Designing a nanobody against a Lactobacillus DUF1829 domain-containing protein

Target sequence: YNNIPVGEDLSLLGKSGRNSKFDIVVGRTRKKPQQAIKVVNTPINSNIANPLFRIIDVRESQPKTEFSVIANNINSPVSSDFKSAFKNYNIPVYSWSEREQWLSKFKLAM

Starting nanobody, numbered sequentially along the chain: QVQLQESGGGLVQAGGSLRLSCAASGSSIKNLLVGWYRQAPGKQREFVAISFRSDTDYAGSVKGRFTISRDNAKNTVYLQMNSLEPEDTAVYYCNVRIGLGAYWGQGTQVTVSA

A model of the two together, with the target as the first chain:
């Protein structure tokens, strides 16, 4: 999966008691906290509430984990409402088409 | 700081309907994640429904029966509950998320009799 040496499709328990799957979980290191990443393949207005809620739910039970979204913009441009929604909740969104610019942020000193 | 007040709970027979209201003050909910949760006696609070603008999602147990909606002009969130069952009996809470914070109402009791 995308040259990130981490676990895939891992479930994390949220404050609501629901388990939510994350596409990529990067383990904690001395330099970086655990990072949990959701991939959203259709980053449009009708696909905001579920991924947003699932991240917020897990974040409330795991305050030391950082969360982000990879938006797959190959088939659908990332809508402005999608970007602003996650920004307003302090969740970075990275467009897949620009991955060469941001992949190094997930490369950890291990 | 936001304040939330639920209303519309009550006693209803199985198969019946209720509409809950949650009036928000102190902040506009227009661009905020809002939701409904419920807590039955002796159980943990559980997720029911969420809304962000026109986008919604539901717990599997209520999908197709419950509808979350909002009226931004009234700064109010609704939960339309149809085809009610005794297992829907709970205190229902509305919730608004702002940044890292979560804000809750006091709850409204819904009781569904067989």
């Amino acid at each position: 999966y995308n040259n990130i040496p981490v676990g895939e499709d891992l479930s994390l328990l949220g404050k609501s008691g629901r388990n939510s799957k994350f596409d990529i979980v990067v383990g904690r290191t001395r330099k970086k906290p655990q990072q949990a990443i959701k991939v959203v393949n259709t980053p449009i207005n009708s696909n905001i509430a579920n991924p947003l809620f699932r991240i917020i739910d897990v974040r409330e039970s795991q305050p030391k984990t950082e969360f982000s979204v990879i938006a797959n913009n190959i088939n659908s441009p990332v809508s402005s409402d999608f970007k602003s929604a996650f920004k307003n909740y302090n969740i970075p969104v990275y467009s897949w088409s620009e991955r060469e610019q941001w992949l190094s942020k997930f490369k950890l000193a291990m | 700081q936001v304040q939330l007040q639920e209303s519309g709970g009550g006693l209803v027979q199985a198969g019946g309907s209720l509409r809950l209201s949650c009036a928000a003050s102190g902040s506009s909910i227009k661009n905020l994640l809002v939701g409904w949760y419920r807590q039955a006696p002796g159980k943990q609070r559980e997720f029911v429904a969420i809304s962000f603008r026109s986008d919604t999602d539901y717990a599997g147990s209520v999908k197709g029966r419950f509808t979350i909606s909002r009226d931004n002009a009234k700064n109010t969130v609704y939960l339309q509950m149809n085809s009610l069952e005794p297992e829907d009996t709970a205190v229902y809470y509305c919730n608004v998320r702002i940044g890292l914070g979560a804000y809750w109402g006091q709850g409204t009791q819904v009781t569904v009799s067989a």

All structures here are computer models, and their effects on binding are predicted rather than measured.

Does R53H reduce the binder's affinity for the target? No, predicted affinity seems steady, and the parent sequence stays. The binder's Arg53, in CDR2, forms a salt bridge with the target's Asp81. Histidine still touches Asp81 but gives up the bridge. Since this costs nothing apparent, the charge pair probably contributes little.

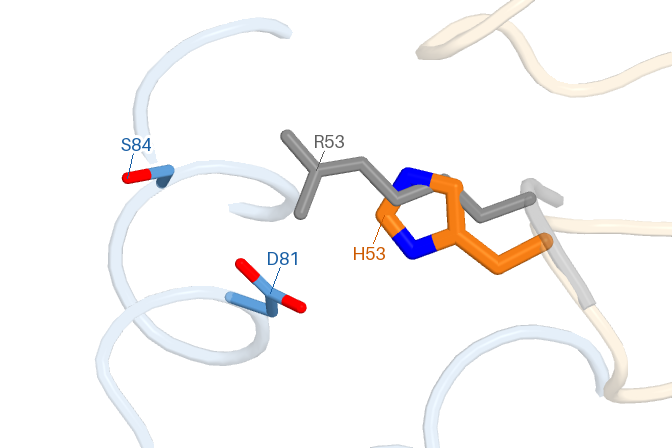
R53H beside the target's Asp81 and Ser84, with the old side chain gray, the new one orange and target residues blue. The close-ups each come from a single predicted structure, whose polar contacts are dashed; the text goes by what most predictions agree on, which may be fewer bonds.

Is this a worse binder after F52W, D57P and L100Y than the parent sequence is? Yes, it is predicted to bind far worse, with no reliable bound structure. In the parent's CDR2, Phe52 rests against the target's Ile48, Ala49 and Ala85, and Asp57 hydrogen-bonds to the target's Asn50. In CDR3, Leu100 lies against the target's Arg59. Proline cannot supply that hydrogen bond and may distort the backbone, but any of the three replacements could be responsible.

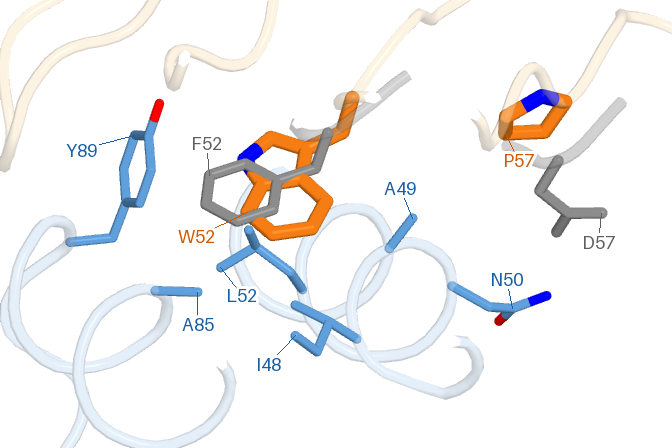
F52W and D57P near the target's Ile48, Ala49, Asn50 and Ala85.

What is the call on L33Y, R97N and G99N: keep, cut or indifferent? Cut; predicted binding worsens sharply, and the mutant cannot be placed with confidence. The binder's Leu33, in CDR1, sits on a hydrophobic patch of the target's helices made of Leu52, Phe53 and Tyr89. In CDR3, Arg97 touches the target's Ile56 and Tyr89 and pairs with its Glu60, while the Gly99 backbone hydrogen-bonds to its Arg59. A short, neutral asparagine cannot reproduce the salt bridge, and tyrosine brings a hydroxyl to a greasy surface. Both are plausible costs.

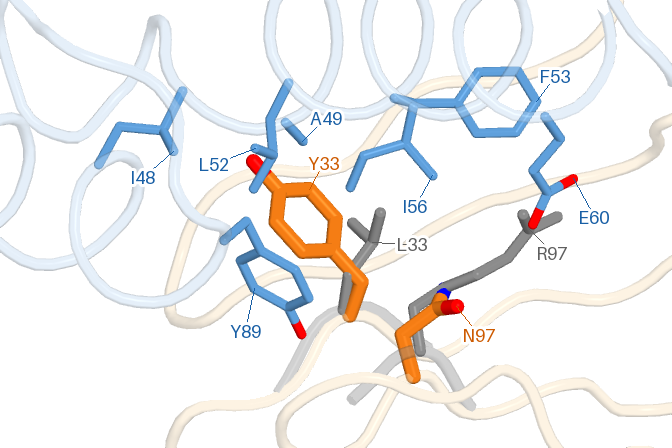
L33Y and R97N overlaid on the parent's pose, near the target's Leu52, Phe53, Glu60 and Tyr89.

Do L32D, I50G and D55W reduce affinity? Yes, predicted affinity falls steeply, and no dependable complex emerges. The binder's Leu32 only grazes the target's Tyr89, but its Ile50 covers the target's Ala49 and Phe53, and its Asp55 hydrogen-bonds to the backbone of the target's Ile48 and Ala49. Glycine removes the hydrophobic cover, and tryptophan puts a bulky ring where a small hydrogen-bond acceptor was. Their separate effects are unknown.

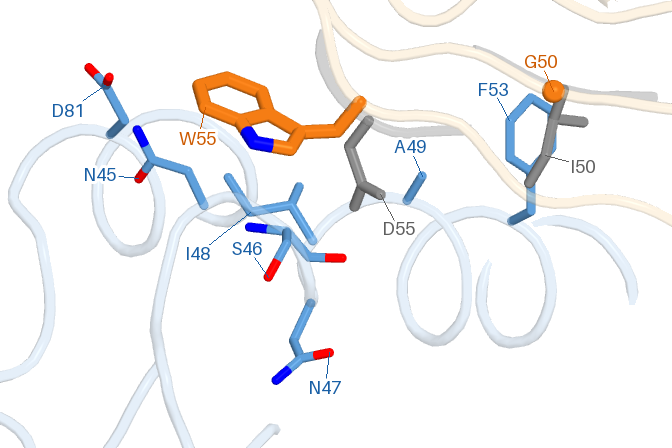
D55W and I50G near the target's Ser46, Ile48, Ala49 and Phe53.

Is the mutant with L33S, R97N and I98L a worse binder than the parent? Yes, it is expected to bind much worse, and its placement is uncertain. Serine offers little to the hydrophobic patch under the binder's Leu33, and asparagine again removes the charge facing the target's Glu60. These seem likelier causes than the conservative replacement of the binder's Ile98, which hardly reaches the target's Tyr89.

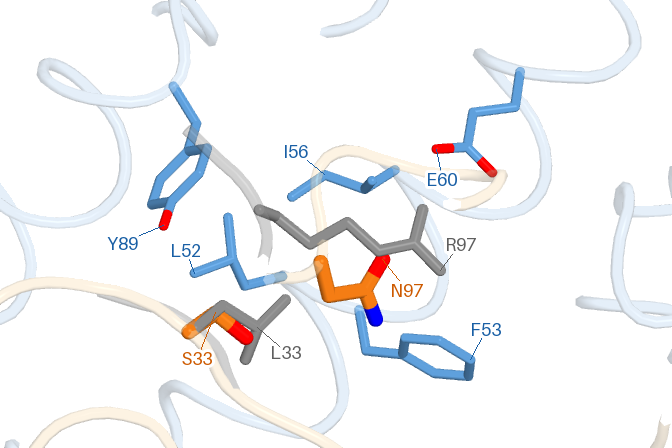
R97N and L33S overlaid on the parent's pose, near the target's Leu52, Phe53, Ile56 and Glu60.

Keep, cut or indifferent on L33Y, F52M and R97K? Cut; computed binding worsens greatly, without a trustworthy pose. Lysine preserves the positive charge at binder position 97, so losing that charge cannot be the explanation here. Suspicion falls more on the tyrosine hydroxyl at 33, or on trading the flat ring at 52 for a flexible methionine, though neither is tested alone.

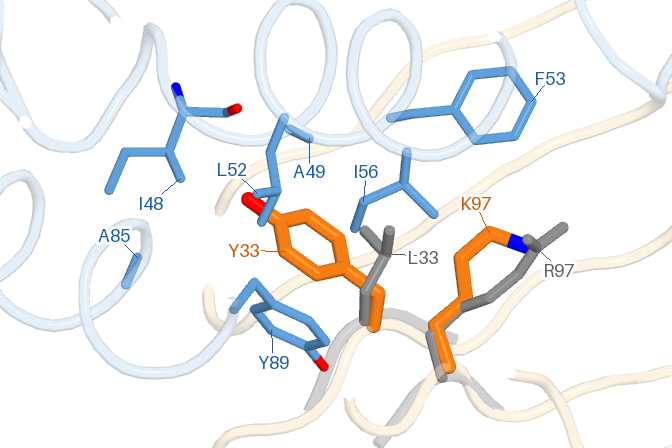
L33Y and R97K overlaid on the parent's pose, near the target's Leu52, Phe53, Ile56 and Tyr89.

Does I98V weaken the binder's hold on the target? No, modelled affinity is about the same, and the parent is retained. Isoleucine and valine at this CDR3 position both just brush the target's Tyr89. Both are branched and hydrophobic, and the missing carbon seems to matter little with so slight a contact.

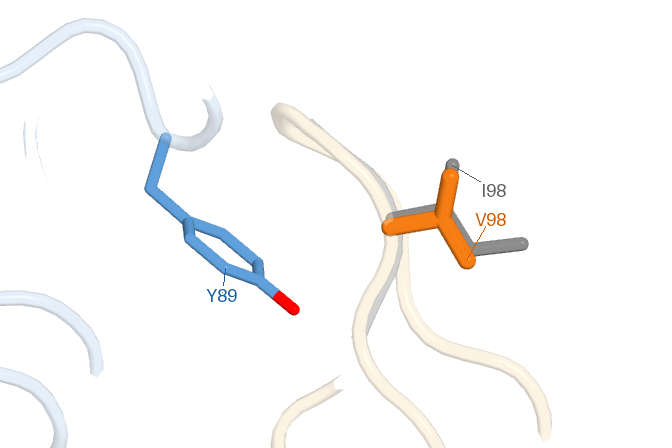
I98V beside the target's Tyr89.

Is this a worse binder after L33D and R53W? Yes, it is predicted to bind far worse, and the model finds no convincing way to dock it. Tryptophan removes the salt bridge to the target's Asp81, but histidine did so harmlessly. Its bulk may matter, although the stronger suspect is aspartate at binder position 33, since burying a charge against the target's Leu52 and Phe53 is expected to be costly.

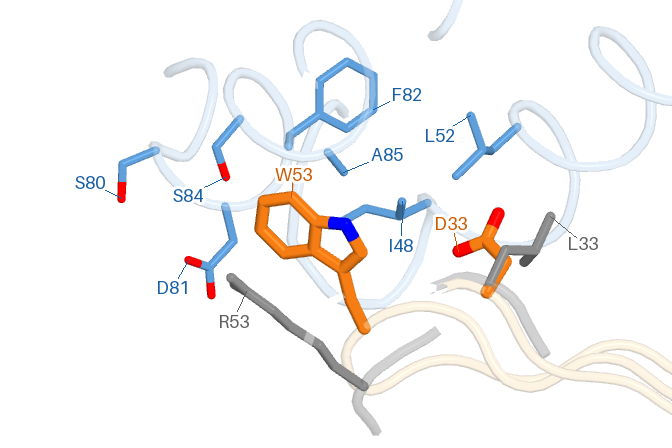
L33D and R53W overlaid on the parent's pose, near the target's Leu52, Asp81 and Ala85.

How should L32S be called: keep, cut or indifferent? Cut; predicted binding worsens, and the bound arrangement becomes uncertain. The binder's Leu32 makes only glancing contact with the target's Tyr89, so the contacts do not explain the loss. Perhaps leucine helps shape CDR1 and position its neighbor at 33.

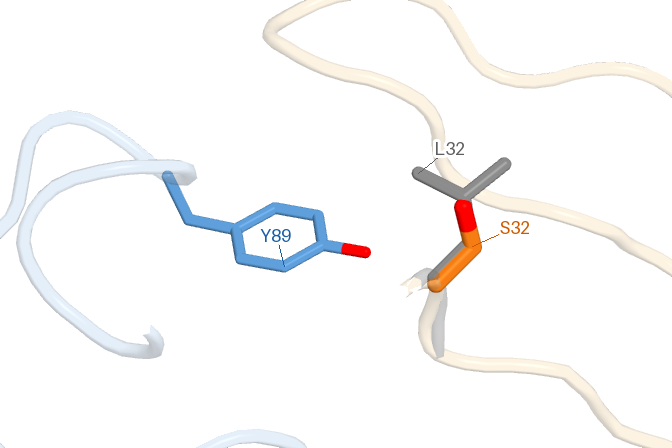
L32S beside the target's Tyr89.

Do L33F, F52W and R97K reduce affinity for the target? No, predicted affinity increases, and this mutant becomes the parent sequence. The binder's Phe33 keeps leucine's contacts, including a backbone hydrogen bond to the target's Tyr89, and also reaches the target's Ile56. Trp52 covers the same target residues as phenylalanine did. Lys97 no longer rests against the target's Tyr89 but retains its own backbone bond to it and the salt bridge to Glu60. Elsewhere, the binder's Leu100 gains the target's Asn90, its Phe47 shifts from the target's Arg18 to Ser16, and its Asp55 loses some contact.

Fuller coverage of the hydrophobic patch is a reasonable explanation, but the gain belongs to the three replacements together. F52W and R97K each appeared in a mutant that fared badly, which shows why a poor combination does not condemn all its parts.

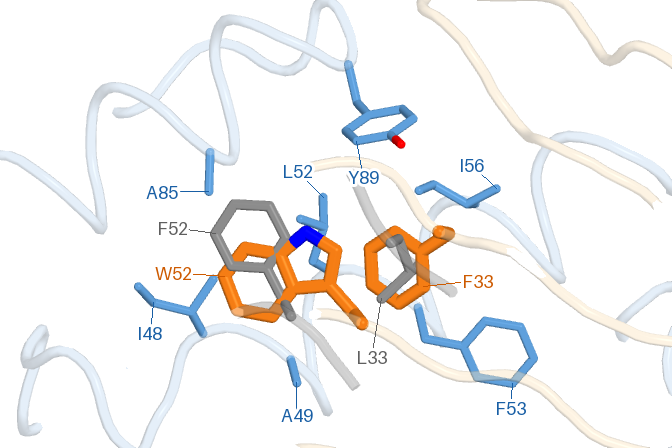
L33F and F52W near the target's Ile48, Leu52, Phe53, Ile56 and Tyr89.

Is this a worse binder after I50H than the new parent is? Yes, it is expected to bind far worse, with no settled pose. In this parent, the binder's Ile50 in CDR2 lies against the target's Phe53. Histidine's ring nitrogens need hydrogen-bond partners, which a phenyl ring supplies poorly, so polarity close to the backbone may be the trouble.

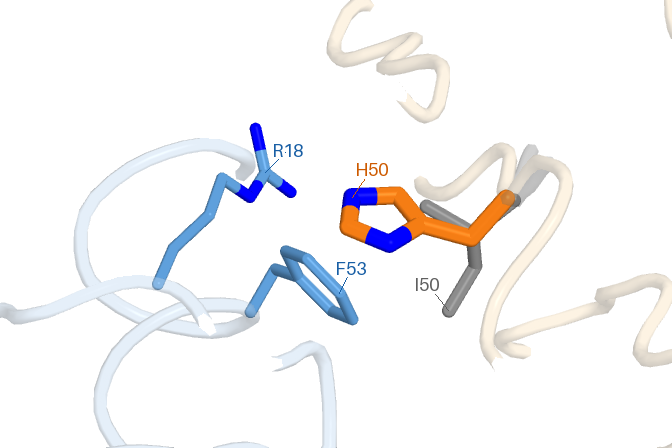
I50H overlaid on the parent's pose, near the target's Arg18 and Phe53.

Keep, cut or indifferent on I50Y? Keep; predicted binding improves, and Tyr50 joins the parent sequence. It maintains contact with the target's Phe53 and extends to Ala49. The binder's Phe33 now reaches Ala49 too, and its framework residues Tyr37 and Phe47 pick up the target's Ser16 and Arg18, respectively. Unlike histidine, tyrosine offers a broad carbon ring with its polar group at the far tip. The position therefore seems to favor nonpolar surface, and a ring alone is not enough.

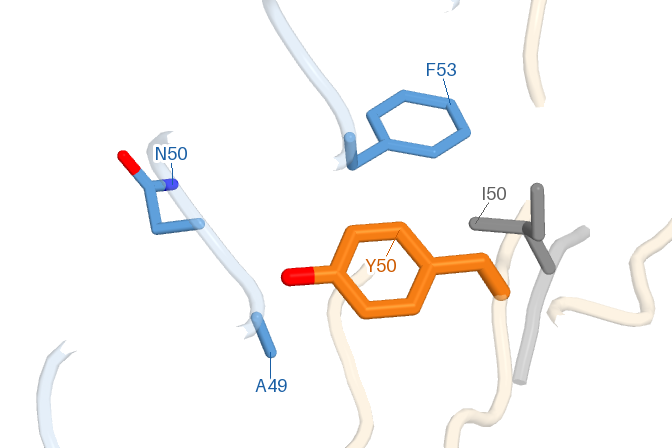
I50Y beside the target's Ala49, Asn50 and Phe53.

Do K97G and L100F lower affinity? Yes, computed affinity drops heavily, and the complex cannot be modelled reliably. The binder's Lys97 lays its carbon chain along the target's Phe53 and Ile56 and ends in the salt bridge to Glu60. Glycine can do neither and may loosen CDR3. Phenylalanine could also fit poorly where the binder's Leu100 meets the target's Arg59 and Asn90.

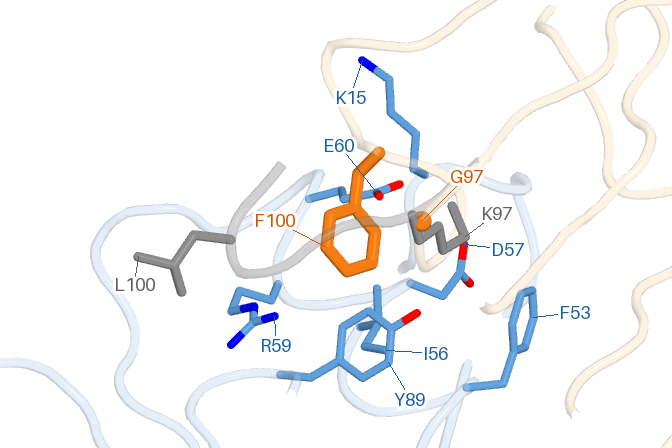
L100F and K97G overlaid on the parent's pose, near the target's Phe53, Ile56, Arg59 and Glu60.

Does the mutant with L32F, F33M and G99A bind worse than the parent? Yes, it is predicted to bind worse, though it still docks. The binder's Met33 holds the target's Leu52 and Phe53 but gives up side-chain contact with Ala49, Ile56 and Tyr89. Phe32 remains as peripheral as leucine was. Ala99 keeps the backbone bond to the target's Arg59 and adds contact with Tyr89, while the binder's Leu100 loses the target's Arg59 and Asn90. Thinner coverage at 33 and a shifted CDR3 probably outweigh the additions, which include the binder's Trp52 meeting the target's Leu52.

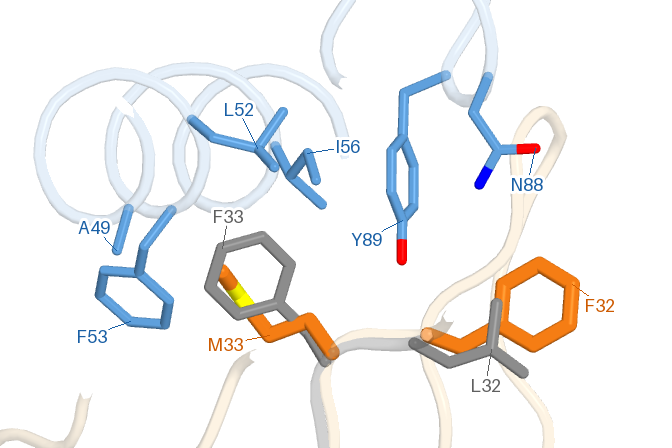
F33M and L32F near the target's Leu52, Phe53, Asn88 and Tyr89.

What is the call on F33Y, G99Y and L100F? Cut; modelled binding worsens severely, leaving no credible pose. Two large rings arrive at the tip of CDR3, one displacing the glycine whose backbone bonds to the target's Arg59, so crowding is plausible. Every mutant with tyrosine at binder position 33 has also fared badly. Its hydroxyl may not suit the patch, but it has always come with other replacements.

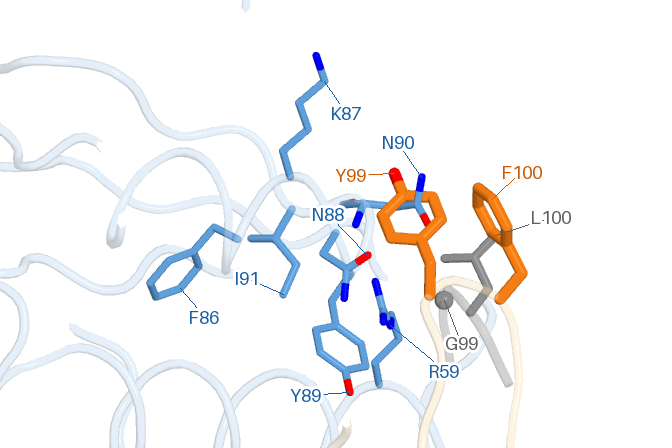
L100F and G99Y overlaid on the parent's pose, near the target's Arg59, Tyr89 and Asn90.

Do L32I and K97G reduce the binder's affinity? Yes, predicted affinity decreases greatly, and the binding mode is unresolved. Isoleucine is a mild change at binder position 32, on the fringe by the target's Asn88 and Tyr89. Glycine at 97 again removes both hydrophobic contact and the salt bridge. Its recurrence with a different partner makes it the likelier cause.

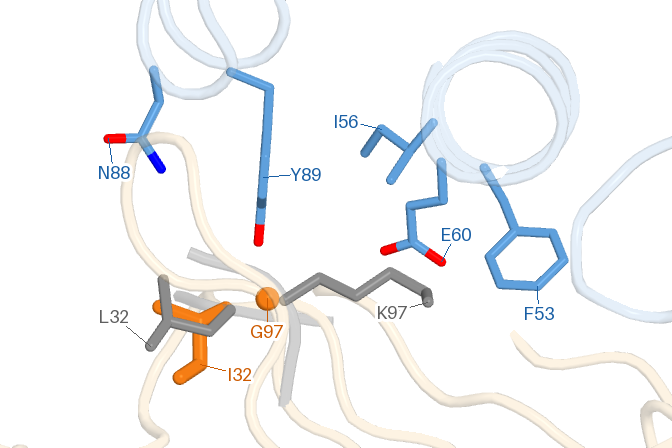
K97G and L32I overlaid on the parent's pose, near the target's Phe53, Ile56, Glu60 and Tyr89.

Is this a worse binder after F33M and L100I? Yes, it is expected to bind much worse, and no firm placement is found. Methionine at binder position 33 covered less of the target than phenylalanine in the earlier mutant, yet that one still docked. Isoleucine at 100, which branches nearer the backbone than leucine, may add a penalty beside the target's Arg59 and Asn90. The contacts cannot settle this.

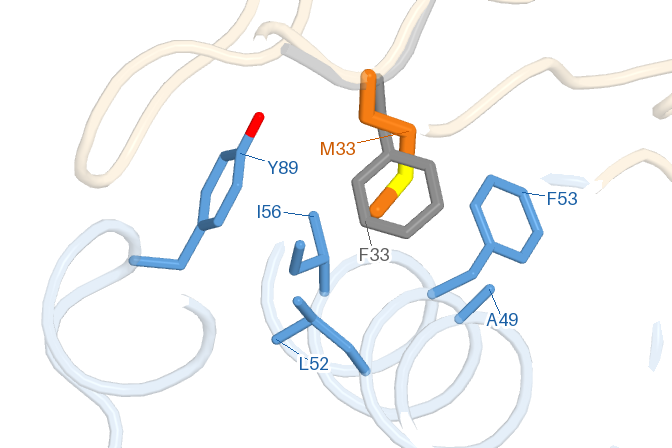
F33M overlaid on the parent's pose, near the target's Ala49, Leu52, Phe53, Ile56 and Tyr89.

Keep, cut or indifferent on K97W and L100H? Cut; predicted binding worsens. The binder's Trp97 retains the target's Ile56 and the backbone bond to Tyr89, but loses Phe53 and the salt bridge to Glu60. His100 adds hydrogen bonds to the target's Arg59 and Asn90, and the binder's Trp104 meets the target's Lys15. These gains apparently fail to compensate, perhaps because exposed hydrogen bonds compete with water. The complex does still form in the model without a charge at 97.

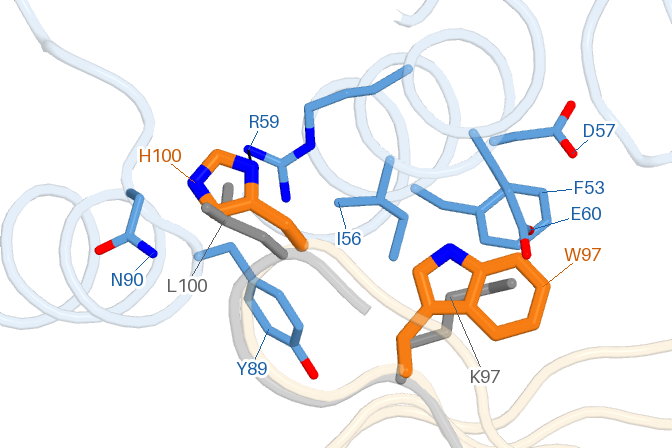
K97W and L100H near the target's Ile56, Arg59, Glu60 and Asn90.

Do A59L and A102S reduce affinity for the target? No, predicted affinity increases, and both are carried forward. In CDR3, the binder's Ala102 scarcely meets the target's Glu60, whereas serine sits against it and forms a hydrogen bond. A small hydroxyl donor suits this carboxylate, which already pairs with the binder's Lys97. Neither alanine nor leucine at binder position 59, in CDR2, makes lasting target contact. Serine is thus the more evident contributor, though an indirect effect of leucine remains possible.

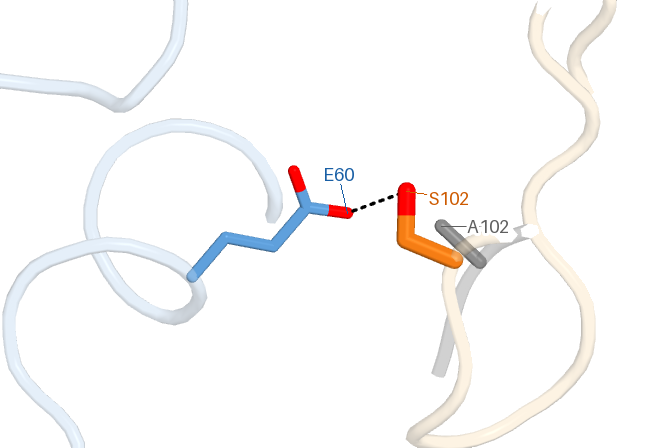
A102S beside the target's Glu60.

This last mutant is the best overall and is predicted to bind far better than the starting nanobody, with a confidently modelled interface. It carries L33F, I50Y, F52W, A59L, R97K and A102S.

Final sequence: QVQLQESGGGLVQAGGSLRLSCAASGSSIKNLFVGWYRQAPGKQREFVAYSWRSDTDYLGSVKGRFTISRDNAKNTVYLQMNSLEPEDTAVYYCNVKIGLGSYWGQGTQVTVSA

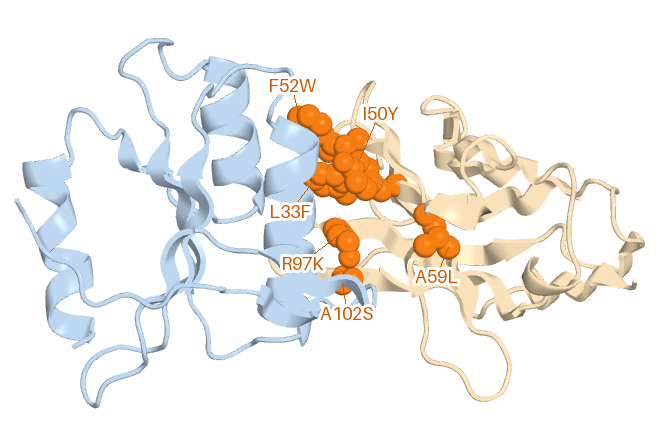
The final complex, with the target pale blue, the binder pale orange and side chains that differ from the start as orange spheres.

The predictions favor aromatic cover over the target's hydrophobic helical face. Phenylalanine at binder position 33 spans the target's Ala49, Leu52, Phe53, Ile56 and Tyr89. Tyrosine at 50 covers Ala49 and Phe53, and tryptophan at 52 covers Ile48, Ala49 and Ala85. Of these replacements, only Tyr50 shows its benefit alone. The binder's Tyr37 and Phe47 extend the interface to the target's Ser16, and the binder's Asp57 ends up in a salt bridge with the target's Arg18.

Around the target's Glu60, the predictions favor a long, positive side chain at binder position 97 and a small hydrogen-bond donor at 102, with Gly99 and Leu100 retained against the target's Arg59. Positions 53 and 98 tolerate histidine and valine without gain. The clearest replacements to avoid are histidine at 50 and serine at 32. On the weaker evidence of combined replacements, the predictions also disfavor polar residues or methionine at 33, short or uncharged residues at 97, and bulky rings at 99 and 100.